A surface that mixes charged and nonpolar side chains poses a chemical problem: a binder must cover the greasy parts without stripping water from charges that it leaves unpartnered. Such a site spans helices and loops of the target here, a helix-turn-helix protein from Hyphomicrobiales. Every structure and every shift in binding described below is predicted, not measured.

Target sequence: MTPDQFASATLELQERGIIISGHGWRSDLAGKMGWSLQTVKNFEKGGTSRVETDYAIAALLSGVPPYPHQ

Starting antibody Fv: VH: EVQLVQSGAEVKKPGSSVKVSCKASGYTSHNVSESWVRQAPGQGLEWMGEIRRSFGITYYAQKFQGRVTITADESTSTAYMELSSLRSEDTAVYYCARKVFPDSDLSAYWGQGTLVTVSS VL: NFMLTQPHSVSESPGKTVTISCTRSSGSIGNNWVQWYQQRPGSAPTTVIYRNTNRSSGVPDRFSGSIDSSSNSASLTISGLKTEDEADYYCQSYDNSNLQTVFGGGTKLTVL

In silico complex, binder last:
Amino acid sequence: MTPDQFASATLELQERGIIISGHGWRSDLAGKMGWSLQTVKNFEKGGTSRVETDYAIAALLSGVPPYPHQ
Amino acid sequence: EVQLVQSGAEVKKPGSSVKVSCKASGYTSHNVSESWVRQAPGQGLEWMGEIRRSFGITYYAQKFQGRVTITADESTSTAYMELSSLRSEDTAVYYCARKVFPDSDLSAYWGQGTLVTVSS
Amino acid sequence: NFMLTQPHSVSESPGKTVTISCTRSSGSIGNNWVQWYQQRPGSAPTTVIYRNTNRSSGVPDRFSGSIDSSSNSASLTISGLKTEDEADYYCQSYDNSNLQTVFGGGTKLTVL
Repeated sequence: MTPDQFASATLELQERGIIISGHGWRSDLAGKMGWSLQTVKNFEKGGTSRVETDYAIAALLSGVPPYPHQ
Repeated sequence: EVQLVQSGAEVKKPGSSVKVSCKASGYTSHNVSESWVRQAPGQGLEWMGEIRRSFGITYYAQKFQGRVTITADESTSTAYMELSSLRSEDTAVYYCARKVFPDSDLSAYWGQGTLVTVSS
Repeated sequence: NFMLTQPHSVSESPGKTVTISCTRSSGSIGNNWVQWYQQRPGSAPTTVIYRNTNRSSGVPDRFSGSIDSSSNSASLTISGLKTEDEADYYCQSYDNSNLQTVFGGGTKLTVL
């Protein structure tokens, strides 16, 4: 996804309350995805070509939880 | 400037279906959501559902689950709402509203409304 | 599932200030963004406020939105009331626990 697509997705996640809105949203998204905070900042600047990122964002928007672990 | 134009008023019999369209002029982005909201005479706004086109995700109000289907046609920049098994209580003005992502003014744009009358 | 509760009606004189409340029944008002819509008689709604506090393009700065965590509510404040402000006003937010959009019941503003 492009930087603009990532920005759009993160705004929608905030709007829907899937991640906290405003201050701290990057840390919340990073925690939910198992990413570093720097990874979120890198995606904001340059996007990502990794298709697994596209699937992960779509899963959050659809309310699909991560694969359960014991 | 985006304008949303909805299909014309309809009169339907109980038990039938209605399909209302909502066309945006001059806009081709996949990065939109279209919401459907109805208003019965003298009543408030009631959310029916939404489609998020870039992800192909639909959201439906619990009240309308199983009766409402929201779709979009990317080639015509048109969204559709179909309500089945119509009852007299479904008489309302049906509105579409669109949000465009990202970073544009995220205020929703509203269509002019479509009156659907359900009578025997 | 939560509800958004608005007063049924409010009235005030031209030039005065009115505040329309929108109280969330469960969960924090701050968890989800609040929008405000204006609907004049016989017209489609229009967006006045989005994301709690932002005015839509073309909306006068006498319209403002706010959030109060202590009362668990959002507010639309209209200063310098004009007769053209007479309309129904709706708040709207999101319930992410069930992926629903929630509208308040609406408030009829009368300008006397």

The prefixes H: and L: mark the binder's heavy and light chains, each numbered sequentially. Unprefixed residues belong to the target.

## Step 1: H:Glu50

The first change is H:glutamate 50 to aspartate, in CDR-H2. The starting design cannot be placed reliably on the target, so the old contacts are unknown. The change probably leaves the binder holding more tightly, as modelled, and this variant becomes the current lead.

H:Asp50 keeps the charge on a shorter side chain. It makes no consistent contact, so contacts do not explain the gain.

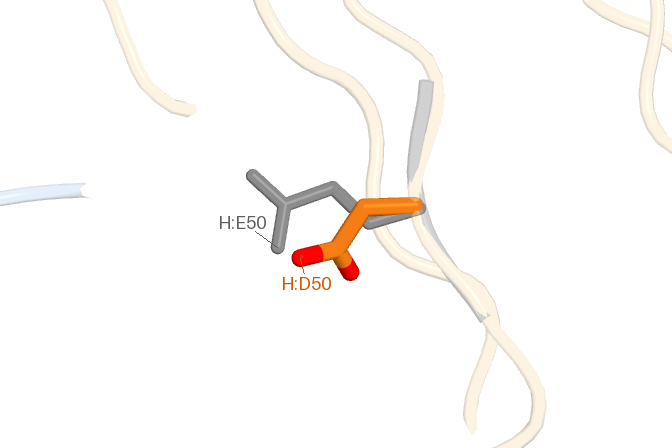
H:glutamate 50 to aspartate, with the old side chain gray and the new orange; target residues, blue in close-ups, are too distant to appear. Dashes in these pictures mark polar contacts in a single prediction; the text goes by what most predictions agree on, which may be fewer bonds.

## Step 2: H:Ser33 and H:Pro102

This step pairs H:serine 33 to threonine with H:proline 102 to serine. The old serine grazes Arg16, and the proline grazes Ser8 and Leu11. Predicted affinity is maintained, and the lead stays.

H:Thr33 brushes Glu12, while H:Ser102 has no stable partner. Elsewhere, the salt bridge from L:Arg51 to Glu15 goes, perhaps offset by new hydrogen bonds to Ser8 and Glu15.

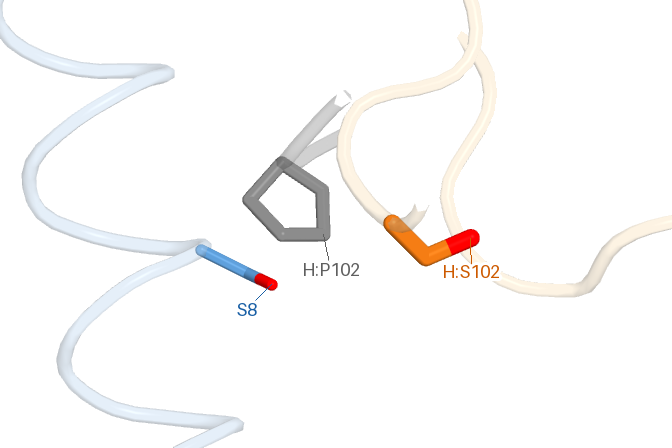
H:proline 102 to serine, with Ser8.

## Step 3: H:Ser104

Changing H:serine 104 to arginine replaces a CDR-H3 residue that just reaches Glu15. The variant is expected to bind about as well as the current lead and is set aside.

Arginine could pair with a glutamate, but this one finds no lasting contact. A nearby opposite charge does not guarantee a salt bridge.

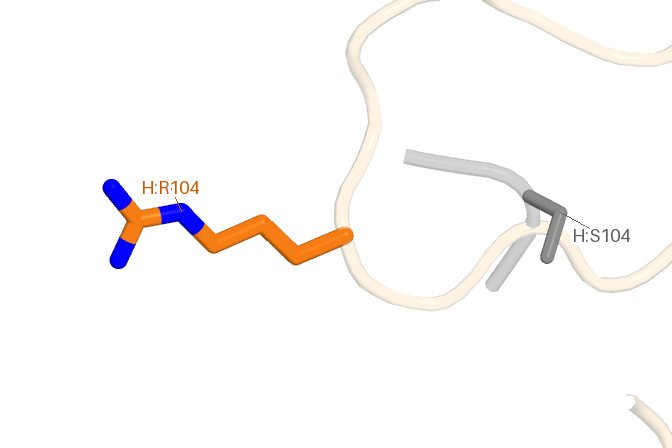
H:serine 104 to arginine, with no target residue in range.

## Step 4: H:Ile57 and L:Asn96

Next come H:isoleucine 57 to leucine and L:asparagine 96 to serine. The isoleucine rests against Leu61 and Ser62, the asparagine against Gly17. Computed binding is flat, and neither change is kept.

H:Leu57 retains only Leu61, while L:Ser96 keeps Gly17 and hydrogen-bonds to the Arg16 backbone. Small gains and losses plausibly cancel.

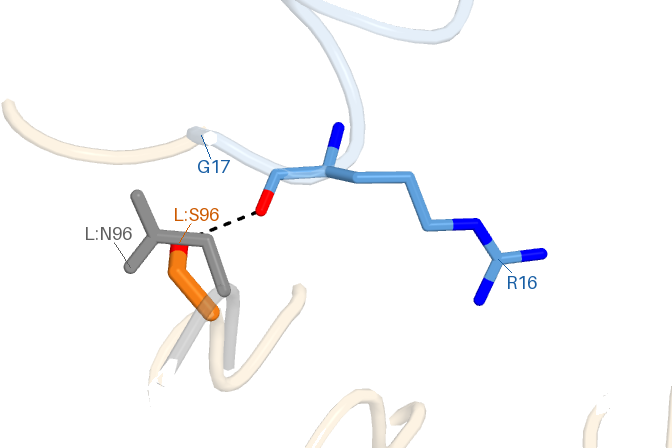
L:asparagine 96 to serine, with Arg16 and Gly17.

## Step 5: H:Lys99 and L:Tyr94

Here H:lysine 99 to asparagine accompanies L:tyrosine 94 to arginine. The lysine skims Glu15; the tyrosine lies across Glu15, Arg16 and Gly17 and hydrogen-bonds to the Glu15 backbone. The prediction is that binding weakens greatly, so the lead stands.

The variant has no reliable pose. Removing a positive charge near Glu15 could hurt, as could trading an aromatic ring for a positive charge beside Arg16, but the effects cannot be separated.

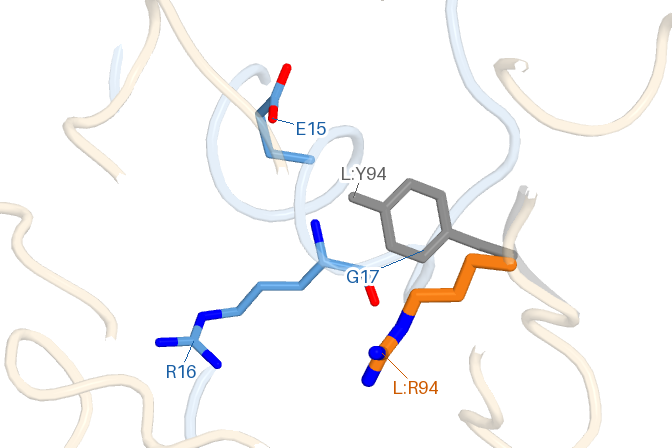
L:tyrosine 94 to arginine, overlaid on the lead's pose with Glu15, Arg16 and Gly17.

## Step 6: H:Ile51 and H:Arg52

The changes are H:isoleucine 51 to tyrosine and H:arginine 52 to lysine. The isoleucine hardly meets Arg16, while the arginine lies against Glu12 in a salt bridge. The modelled association seems to hold, and the lead is unchanged.

H:Tyr51 finds no steady partner. H:Lys52 preserves the salt bridge, though close to the like charge of Arg16, so one cation apparently stands in for another.

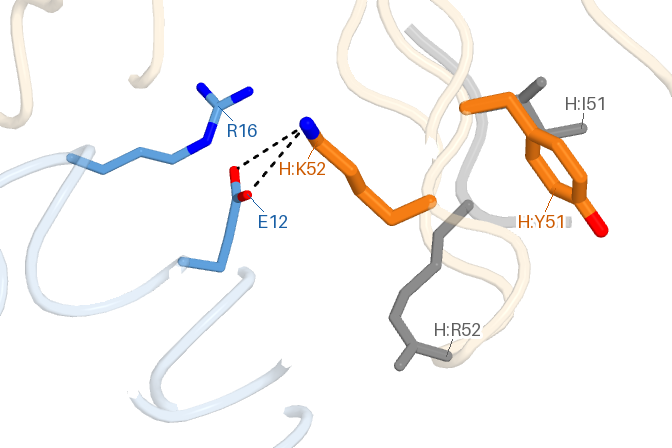
H:arginine 52 to lysine and H:isoleucine 51 to tyrosine, with Glu12 and Arg16.

## Step 7: H:Ser33 and H:Tyr59

This step combines H:serine 33 to arginine with H:tyrosine 59 to arginine. The serine grazes Arg16; the tyrosine leans on it and hydrogen-bonds to the Leu61 backbone. In the prediction, the pair probably leaves the binder holding less tightly, and it is dropped.

No dependable pose emerges. Repulsion from Arg16 or loss of the tyrosine's contacts may be responsible, though neither change is tested alone.

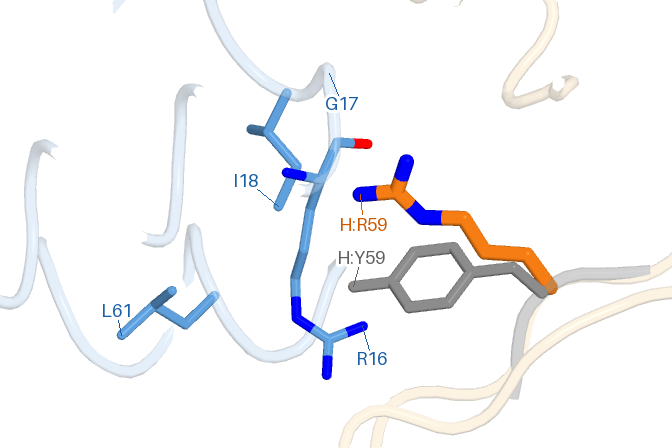
H:tyrosine 59 to arginine, overlaid on the lead's pose with Arg16, Gly17, Ile18 and Leu61.

## Step 8: H:Ile57 and L:Gly30

Now H:isoleucine 57 to methionine joins L:glycine 30 to leucine. The isoleucine covers Leu61 and Ser62, and the glycine just reaches Ser21. Predicted affinity worsens, and both are discarded.

The pose shifts, H:Met57 merely brushes Ser62, and L:Leu30 has no persistent contact. Lost packing against Leu61 is a plausible cause, but either change could contribute.

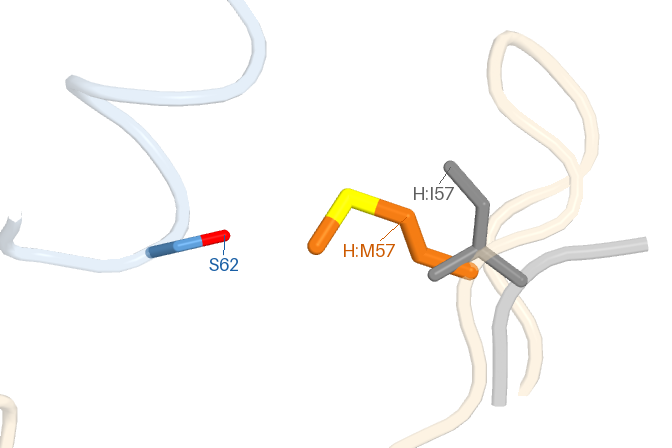
H:isoleucine 57 to methionine, with Ser62.

## Step 9: L:Asn32

Changing L:asparagine 32 to methionine alters a CDR-L1 residue in faint contact with Ile19 and Ser21. The variant is predicted to bind about as avidly as the current lead, which stays.

L:Met32 settles against Gly17. Glycine offers little nonpolar surface, which may explain the lack of benefit.

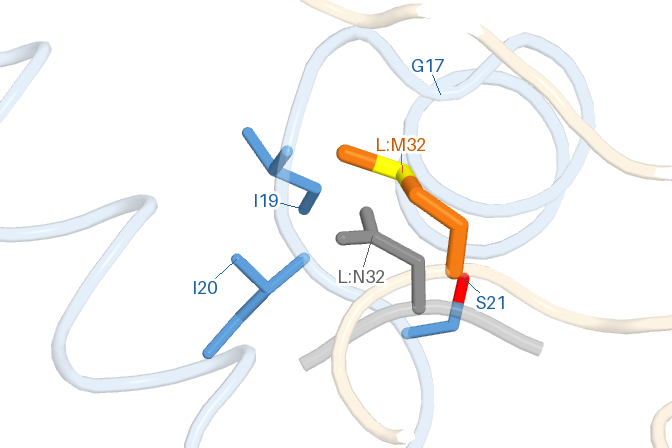
L:asparagine 32 to methionine, with Gly17, Ile19, Ile20 and Ser21.

## Step 10: H:Ser104

The change H:serine 104 to threonine revisits the light contact with Glu15. Computed binding is level with the current lead, so serine remains.

Like arginine before it, threonine makes no stable contact, suggesting that this position is peripheral.

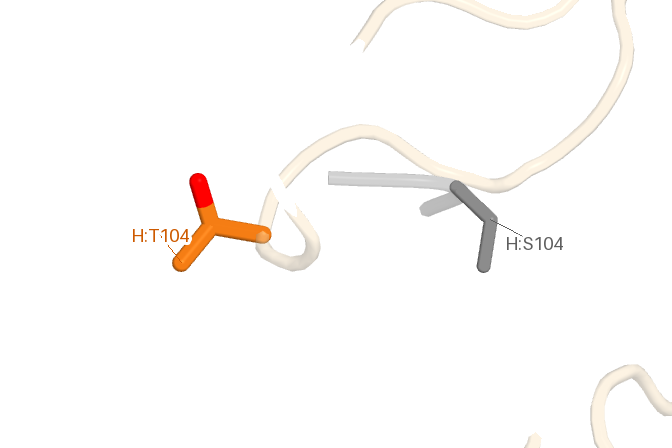
H:serine 104 to threonine, with no target residue near enough to show.

## Step 11: H:Phe101

Changing H:phenylalanine 101 to tyrosine adds a hydroxyl to a ring resting on Glu12 and Glu15. The expectation is that binding is unchanged, and the lead stays.

H:Tyr101 contacts Ser8, Leu11 and Glu15 and hydrogen-bonds to Glu15. That bond may only repay the cost of taking both groups out of water.

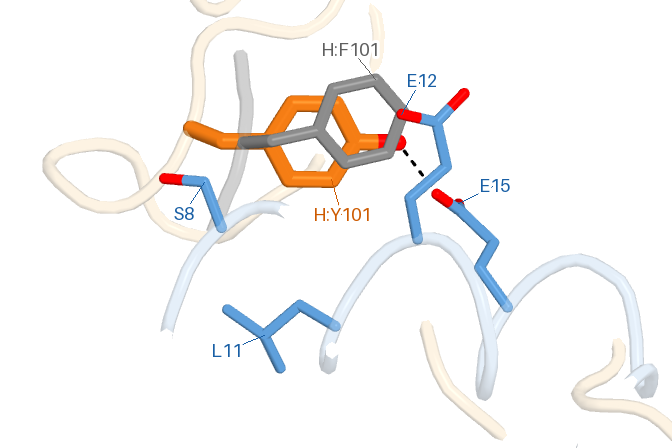
H:phenylalanine 101 to tyrosine, with Ser8, Leu11, Glu12 and Glu15.

## Step 12: L:Asn31

Next is L:asparagine 31 to tryptophan. The asparagine sits against Ile20 and shares a backbone hydrogen bond with Ser21. The predicted association seems to hold steady, and the change is not adopted.

L:Trp31 loses the Ile20 contact but keeps the backbone bond, so the side chain may matter little here.

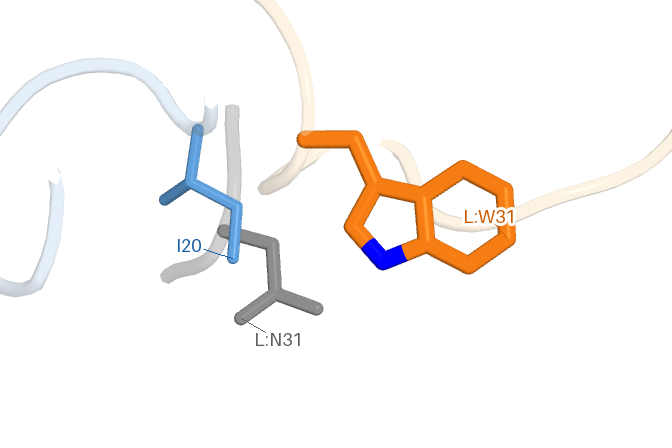
L:asparagine 31 to tryptophan, with Ile20.

## Step 13: H:Arg52

Changing H:arginine 52 to leucine replaces the salt-bridge partner of Glu12 with a nonpolar residue. As modelled, this probably leaves the binder holding far more tightly, and the variant becomes the current lead.

H:Leu52 still lies against Glu12 and also reaches Leu61. Elsewhere, H:Ile57 gains Ala58, H:Asp50 meets Arg16 and H:Leu106 meets Leu11, while H:Phe101 leaves Glu12. Burying nonpolar surface seems worth more than the salt bridge. Leucine also removes a positive charge near Arg16, which lysine does not.

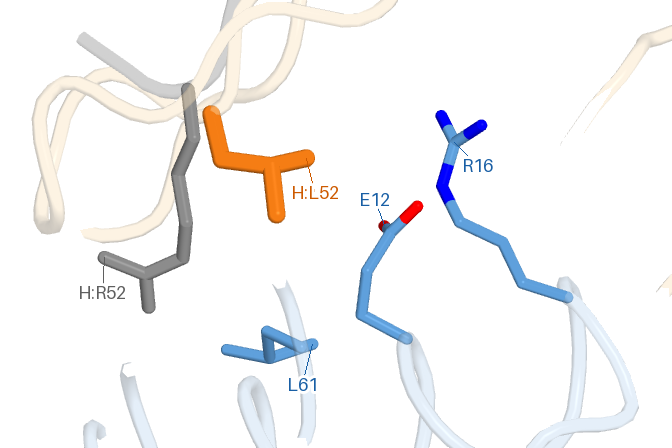
H:arginine 52 to leucine, with Glu12, Arg16 and Leu61.

## Step 14: L:Tyr94

The change L:tyrosine 94 to leucine replaces a CDR-L3 ring that now rests on Glu15 and Arg16. Predicted affinity worsens sharply, so tyrosine stays.

L:Leu94 touches the same residues, and H:Leu106 loses Leu11, which hardly explains so large a drop. Together with step 5, the result suggests that tyrosine's flat ring or hydroxyl matters.

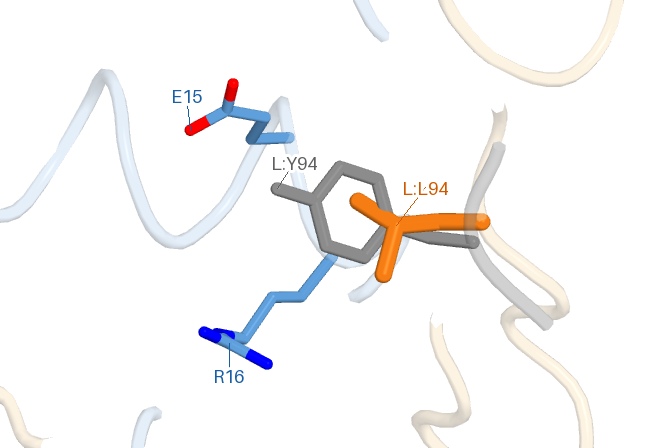
L:tyrosine 94 to leucine, with Glu15 and Arg16.

## Step 15: H:Phe101 and L:Asn32

This step couples H:phenylalanine 101 to asparagine with L:asparagine 32 to alanine. The phenylalanine now rests on Ser8, and L:Asn32 skims Arg16, Gly17 and Ser21. The variant is predicted to bind more avidly than the current lead and replaces it.

H:Asn101 keeps Ser8 and hydrogen-bonds to Glu12, while L:Ala32 lightly touches Gln14 through Gly17. Neighbouring L:Trp33 gains hydrogen bonds to Ser21 and the Glu15 backbone, and L:Leu99 reaches Ser62. These gains apparently outweigh lost packing by H:Asp50 and H:Leu106 and the lost salt bridge from L:Arg51 to Glu15. Smaller side chains may let the loops settle closer, but neither change can take the credit alone.

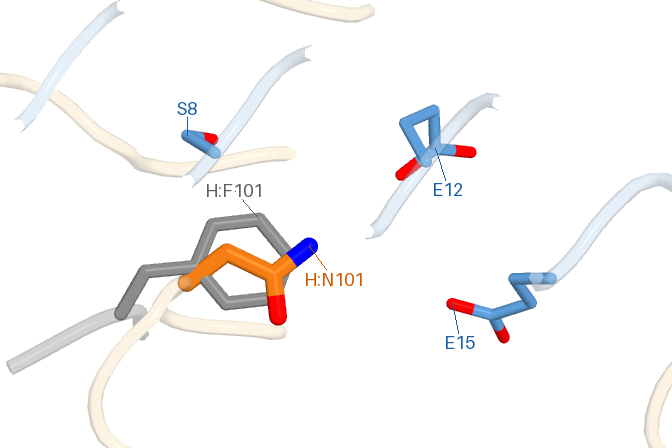
H:phenylalanine 101 to asparagine, with Ser8, Glu12 and Glu15.

## The resulting design

The best design carries H:Asp50, H:Leu52, H:Asn101 and L:Ala32. It has a confidently modelled interface and is predicted to bind far better than the start.

Final sequence: VH: EVQLVQSGAEVKKPGSSVKVSCKASGYTSHNVSESWVRQAPGQGLEWMGDILRSFGITYYAQKFQGRVTITADESTSTAYMELSSLRSEDTAVYYCARKVNPDSDLSAYWGQGTLVTVSS VL: NFMLTQPHSVSESPGKTVTISCTRSSGSIGNAWVQWYQQRPGSAPTTVIYRNTNRSSGVPDRFSGSIDSSSNSASLTISGLKTEDEADYYCQSYDNSNLQTVFGGGTKLTVL

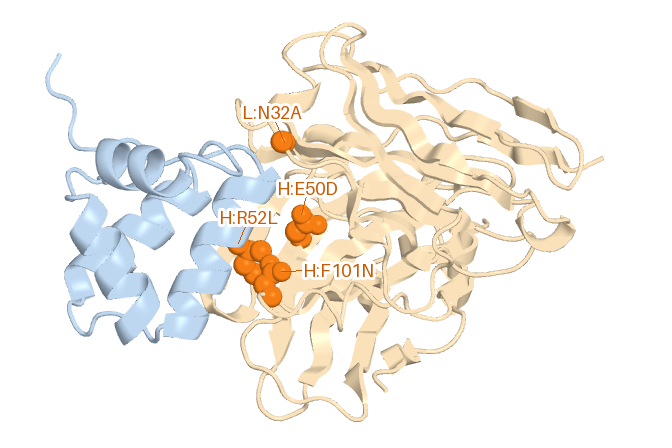
The final complex, with the target pale blue, the binder pale orange and the changed side chains as orange spheres.

## What this target wants

Around Leu61, the predictions favor nonpolar packing from H:Leu52, H:Phe55, H:Ile57 and H:Tyr59. The charges beside that patch take complementary partners: H:Asp50 forms a salt bridge with Arg16, H:Lys99 pairs with Glu12 and Glu15, and the small, polar H:Asn101 hydrogen-bonds to Glu12. Around Glu15, the favored side chains are aromatics that can also hydrogen-bond, L:Tyr94 and L:Trp33, with a small residue next to the tryptophan.

The predictions argue against replacing L:Tyr94 and, less certainly, against crowding Arg16 with positive charge or giving up packing on Leu61. They show no reward for larger side chains in place of H:Ser104, L:Asn31 or L:Asn32.